Shaping a minibinder against a Tir chaperone family protein

The starting design is a 63-residue minibinder whose short strand lies along a strand of its target, a Tir chaperone family protein from Verrucomicrobiota. Nothing here was measured: all structures and binding outcomes are computed.

Target: MSISILKGLLSAFGKQIGLGNLEPDSDGYCCLAVDEKLIVHVKYDADKESLIFLSKIGEMPAGYLNVYKKLLVVNGNSEETYNGVFAKAVDSNEITFAVQNPIDKLDYPRFEDTLKNFINTVEKWMQQLPELGRDFGDEDMDESSNESDLGDVGEMPFMRV

Starting binder: MSDEQRYELAALLMGSEATDYESASPEGRAYIRRIARDKGESPEDIAQAVLEFARRATFIRRR

Backbone model:
Amino acid sequence: MSISILKGLLSAFGKQIGLGNLEPDSDGYCCLAVDEKLIVHVKYDADKESLIFLSKIGEMPAGYLNVYKKLLVVNGNSEETYNGVFAKAVDSNEITFAVQNPIDKLDYPRFEDTLKNFINTVEKWMQQLPELGRDFGDEDMDESSNESDLGDVGEMPFMRV
Amino acid sequence: MSDEQRYELAALLMGSEATDYESASPEGRAYIRRIARDKGESPEDIAQAVLEFARRATFIRRR
């Protein structure tokens, strides 16, 4: 039942964008290559009965401890991430962003809105990730510093005006 | 490998009708070797992954 919902959603999406029948593969996976700029991995998770969107936002820049700190703070703010989660692969420098939605709560308008919001969020963070490194790129975490890493809100000027 | 690198390499491999690393153009092989060196991965594995992406992905554009 649940993978048939994904099949229906992707079929409707394919028709909306002029591609005819768009189908997931036998594993419930579909790869969307968007604007020659980013890749959205669409996956049904049968154990959680959920649809996952996942994309790479980039590689860990210089200043990685400050980047980790900021991403942890952002992960704690579901409004900023639309309930998505940043992660870093154990064995690579790649940072990913993923959202997960129960499949039975998705109709086509919500699927389309969720996908659009996901792509916009990924694109934002693809652009901002190197800026986080540049803002702190010449400065690794200095544990002897009196600067509070969590209280250093002035070094996130792009998030506050 | 960044998504941009994957796009560029997919275009090189498909444009030269490569089916693996060895059949890629000299430019494609050089690009693959650079990525393989930077990531510590086999050139053949990189070629295979990019060719699978090129064959299976649905390419779309936003307005």

Binder T58 and I60 form backbone hydrogen bonds with target C31, A33 and D35. The binder's first helix rests against target I39 through D3, R6 and Y7, while F53 on its third helix covers target C31, A33 and I39. Near the tail, binder R62 forms salt bridges with target D35 and E123. Each step mutates the best design so far, called the incumbent.

Judge F to I at binder position 53: does predicted binding drop? Yes, sharply. The phenylalanine covers target C31, A33 and I39, whereas the variant cannot be placed with confidence. A smaller, branched side chain probably cannot span this nonpolar patch as a flat ring does.

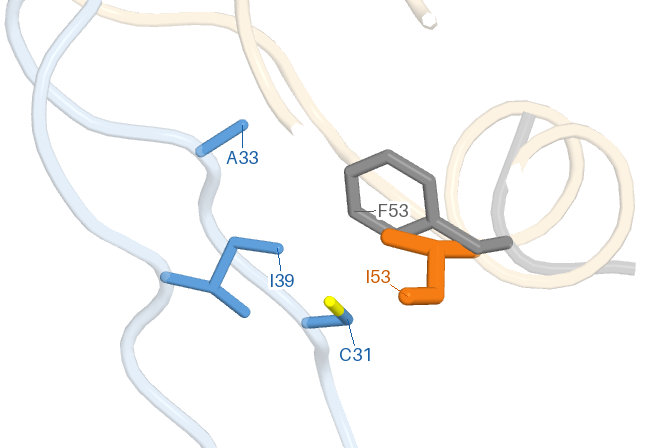
F to I at position 53 beside target C31, A33 and I39, with the old side chain gray, the new one orange and target residues blue. Throughout, dashed lines are the polar contacts of just the one model drawn; only those that persist from model to model count as bonds in the text.

With M to R at position 1 and D to N at position 3, is the binder predicted to hold more tightly? No, far more weakly. In the incumbent, the backbone of M1 hydrogen bonds to target K56 and E94, and D3 to the backbone of target I39. No reliable pose emerges for the variant. Making this end more positive near target K56 may be unfavorable, but neither mutation is tested alone.

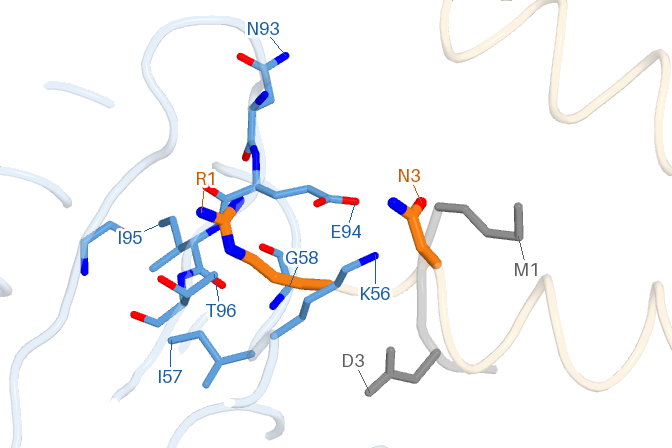
M to R at position 1 and D to N at position 3, laid onto the earlier pose near target K56 and E94.

Does R to L at position 56 outperform the incumbent in predicted binding? No, they perform alike. The arginine, on the third helix, forms a salt bridge with target D25; leucine only grazes target C31. That bridge appears dispensable here, and the incumbent stays.

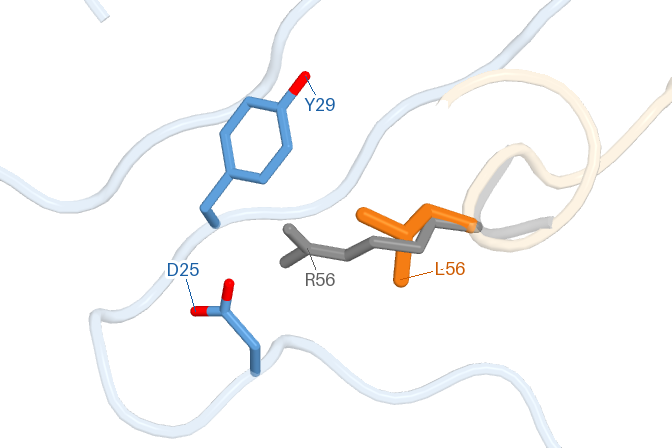
R to L at position 56, with target D25 and Y29.

Judge Y to F at position 7: does computed binding drop? No, it climbs, and F7 is carried forward. Both rings lie against target A33 and the stretch from E36 to I39. Removing the hydroxyl gives up hydrogen bonds to the backbone of target V34 and L38, so those bonds perhaps do not repay the cost of taking a polar group out of water.

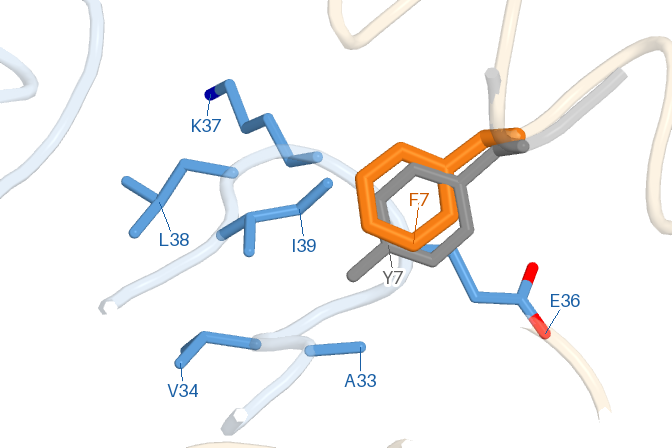
Y to F at position 7, with target A33, V34 and E36 to I39.

With F to L at position 59, is tighter binding expected? No, it is weaker. This strand residue rests on target A33 as phenylalanine, but only brushes target L19 and A33 as leucine. The broader ring seems to cover the small alanine better.

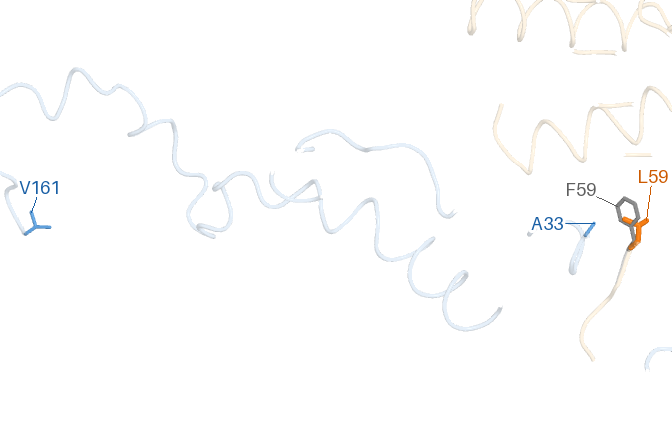
F to L at position 59, with target A33 and V161.

Does pairing F to I at position 7 with T to F at position 58 beat the incumbent in predicted binding? Yes, and both mutations are kept. I7 touches the same target residues as F7. At position 58, the backbone pairing survives, while the side chain's neighbors shift from target L22 and L32 to L19, N21, L22 and C30. The ring's reach is a plausible benefit, though the mutations are not separated.

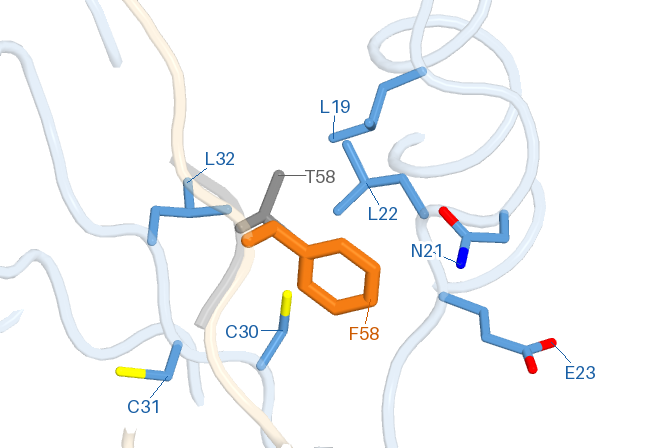
T to F at position 58, with target L19, N21, L22 and C30.

Judge I to F at position 7 with K to L at position 39: does modelled binding drop? Yes, it drops. Position 7 keeps its target neighbors, and position 39, on the second helix, has no lasting target contact either way. Binder D3 and R6 lose contacts at target L38 and I39, hinting that the first helix sits less well.

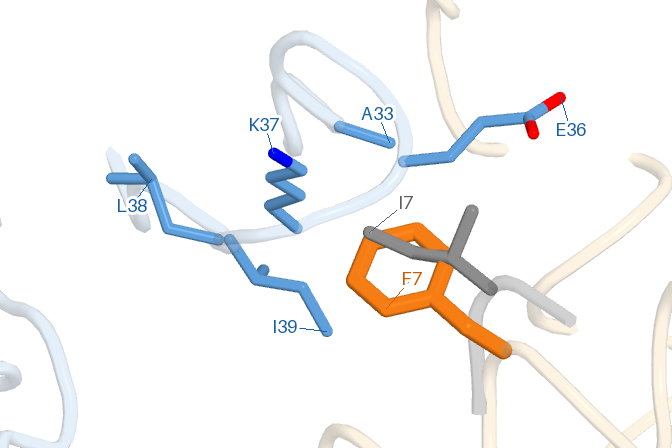
I to F at position 7, with target A33 and E36 to I39.

With I to F at position 7 and E to Q at position 8, is the predicted grip tighter? No, it is weaker. Position 7 again keeps its neighbors, and neither residue at position 8 steadily touches the target. Binder R56 leaves target Y29 and binder I60 leaves target L32, but these shifts do not clearly explain the loss.

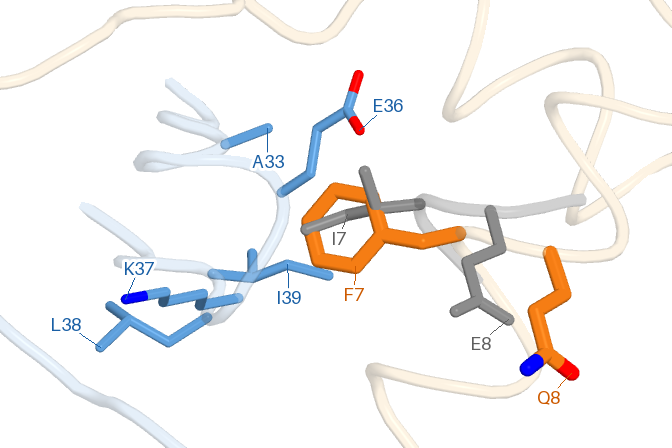
I to F at position 7 and E to Q at position 8, with target A33 and E36 to I39.

Do I to Y at position 7, F to Y at position 53 and R to Q at position 61 together improve computed binding? No, the variant falls far behind, and its placement is uncertain. It adds hydroxyls at positions that pack against target I39 and removes the charge that pairs R61 with target E36. Any of these could contribute.

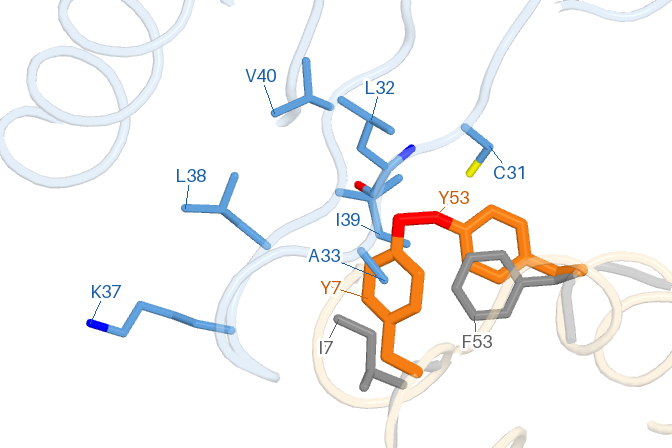
I to Y at position 7 and F to Y at position 53, laid onto the earlier pose near target C31, A33 and I39.

Judge I to K at position 7 with F to Y at position 58: does predicted binding drop? Yes, steeply. K7 hydrogen bonds to the backbone of target D35 and still touches E36, but abandons A33, K37, L38 and I39. Y58 keeps the ring's contacts and adds hydrogen bonds to the backbone of target N21 and E23. The new polar contacts apparently cannot replace the lost packing.

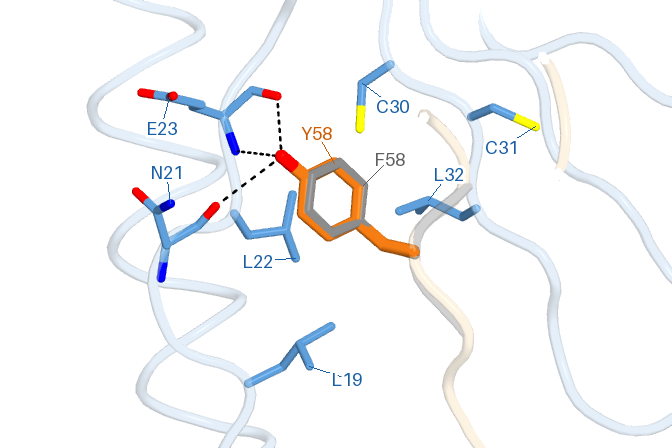
F to Y at position 58, with target L19, N21, L22, E23 and C30.

With D to P at position 3, does the modelled binder hold more tightly? No, far more weakly. Proline still touches target L38 and I39, but loses the aspartate's hydrogen bond to the I39 backbone and the salt bridge it makes with target K56 in this incumbent. Polar anchoring seems important here, although proline could also alter the start of the helix.

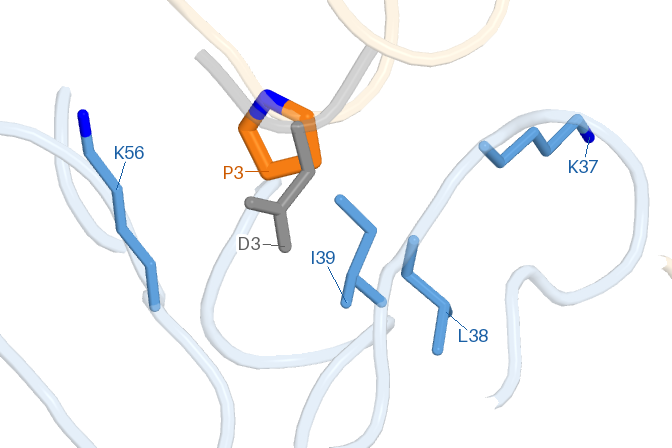
D to P at position 3, with target K37, L38, I39 and K56.

Does I to V at position 7 outperform the incumbent in predicted binding? No, it underperforms. Valine retains target A33, E36 and I39 but misses K37 and L38, and binder D3 loses its hydrogen bond to target I39. The shorter side chain probably underfills the site.

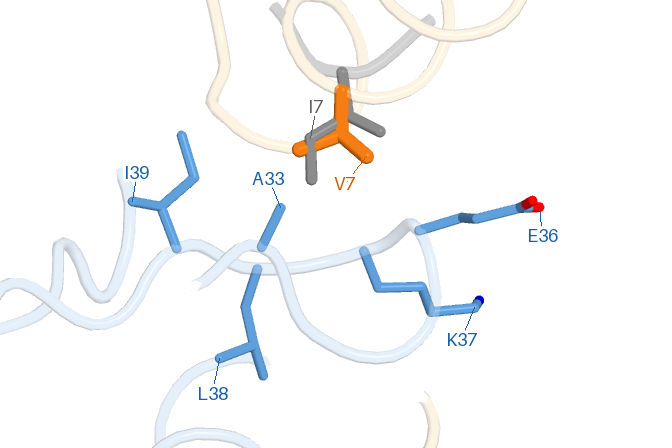
I to V at position 7, with target A33 and E36 to I39.

Judge I to L at position 7, F to D at position 58 and F to Y at position 59: does expected binding drop? Yes, it drops. L7 misses target A33, while Y59 still rests on it. D58 preserves the backbone pairing but keeps only target L22 among the ring's packing partners. Reduced nonpolar coverage is a likely cause, though no single mutation can be blamed.

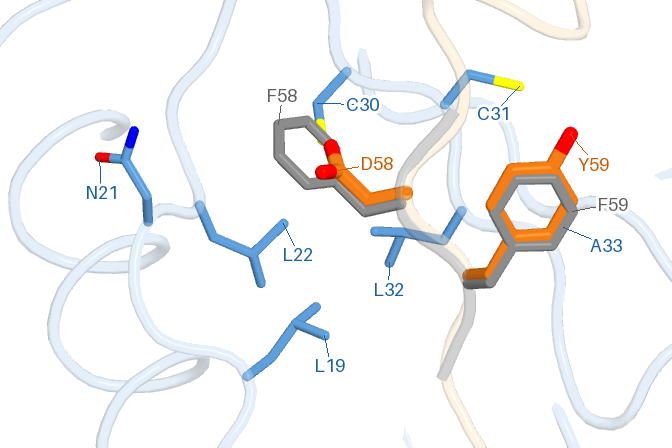
F to D at position 58 and F to Y at position 59, with target L19, L22, C30 and A33.

With R to S at position 56 and R to E at position 61, is tighter binding predicted? No, it is far weaker, with no dependable pose. The arginines had paired with target D25 and E36. Since leucine was tolerated at position 56, suspicion leans toward placing a negative charge beside target E36, but serine may also matter.

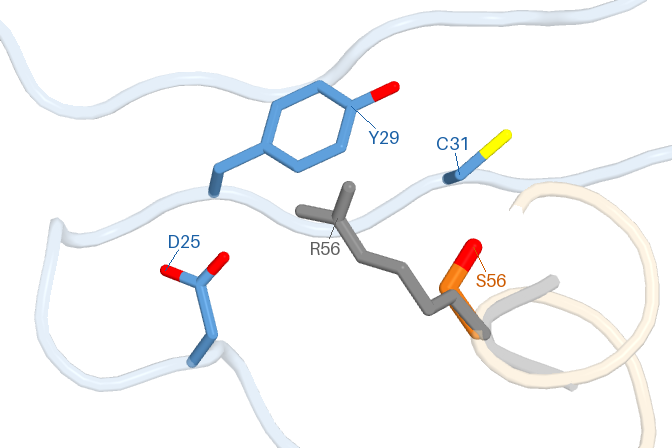
R to S at position 56, laid onto the earlier pose near target D25, Y29 and C31.

Does R to K at position 6 outperform the incumbent in computed binding? No, they are about level, and the incumbent stays. Arginine leans on target I39 but brings its charge near target K56. Lysine, also positive, scarcely reaches I39, so arginine's packing seems to add little overall.

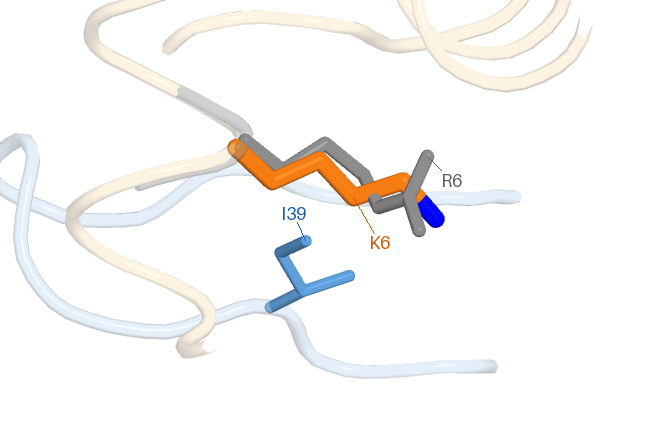
R to K at position 6, with target I39.

Judge R to V at position 6, I to F at position 7 and I to F at position 60: does predicted binding drop? No, it climbs, and all three are carried forward. V6 packs against target I39 without a positive charge near target K56, and F7 keeps the isoleucine's neighbors. F60 preserves the strand pairing and puts a larger side chain among target F13, I17, L32 and V34. Less repulsion and fuller packing are both plausible, but the credit cannot be divided.

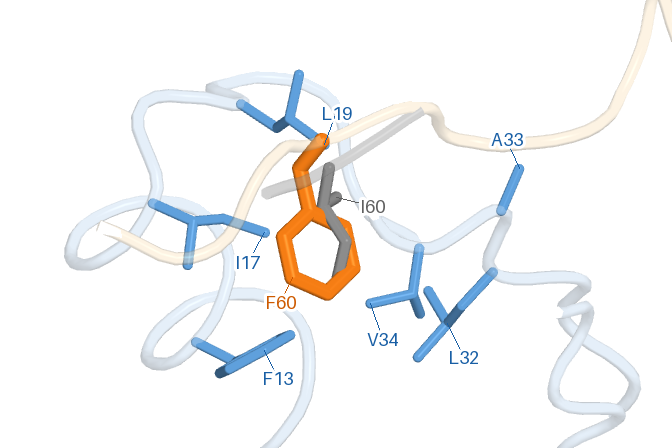
I to F at position 60, with target F13, I17, L32 and V34.

With R to L at position 61, is the binder expected to hold more tightly? No, far more weakly. In this incumbent, R61 only skims target D35 and E36. Leucine instead reaches target F13, I17 and V34 and pairs with the backbone of A33 and D35, the role held by binder F60. This suggests that the strand slips out of register; binder R56 also loses target D25.

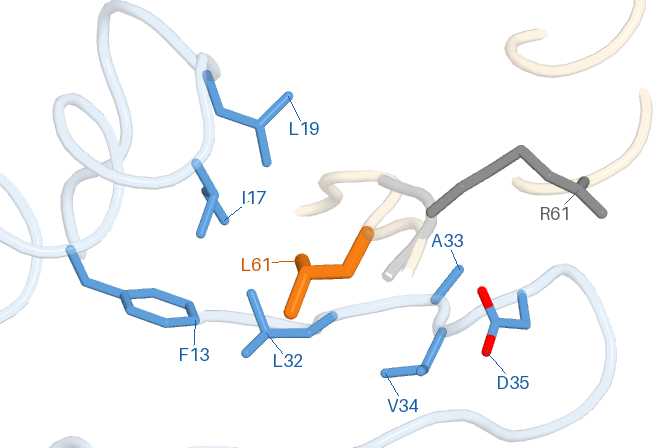
R to L at position 61, with target F13, I17, A33, V34 and D35.

Does F to E at position 53 with F to Y at position 60 surpass the incumbent in predicted binding? No, it does far worse, and no trustworthy pose is found. One mutation brings a charge to the patch of target C31, A33 and I39, the other a hydroxyl to the pocket by target F13 and I17. Either could be costly to bury.

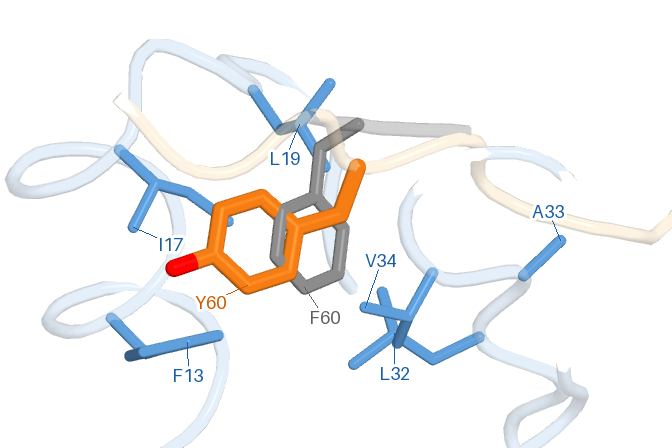
F to Y at position 60, laid onto the earlier pose near target F13, I17, L32 and V34.

The best design overall carries R to V at position 6, Y to F at position 7, T to F at position 58 and I to F at position 60. It is predicted to bind far better than the start, with a confidently modelled interface.

Final binder: MSDEQVFELAALLMGSEATDYESASPEGRAYIRRIARDKGESPEDIAQAVLEFARRAFFFRRR

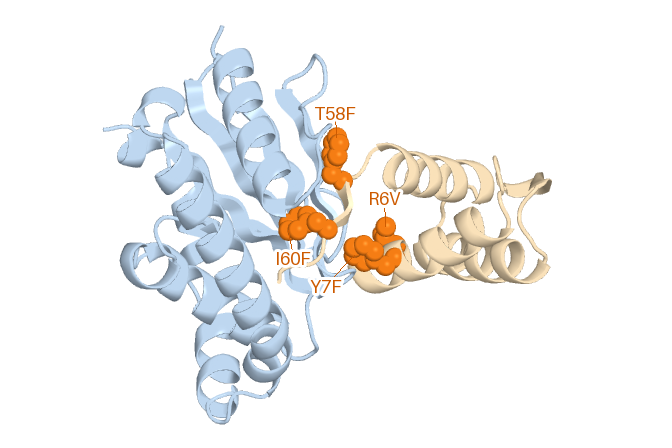
The final complex, with the target pale blue, the binder pale orange and side chains that differ from the start as orange spheres.

The predictions favor a binder strand paired with target C31, A33 and D35 and surrounded by large nonpolar side chains. Phenylalanine is preferred at binder positions 53 and 59, over target A33. The best design also has it at position 58, by target L22, and position 60, by target F13 and I17, though both arrived alongside other mutations. Position 7 suits phenylalanine or isoleucine, depending on the rest of the sequence, and position 6 accepts an uncharged valine.

Around this core, the predictions favor aspartate at binder position 3, facing target I39 and K56, and arginine at position 61, where it may help keep the strand in register. Binder R62 keeps its salt bridges to target D35 and E123 but is never varied. The changes to avoid are smaller side chains at positions 7, 53 and 59, proline at position 3, leucine at position 61 and, more tentatively, charges or hydroxyls in the nonpolar core.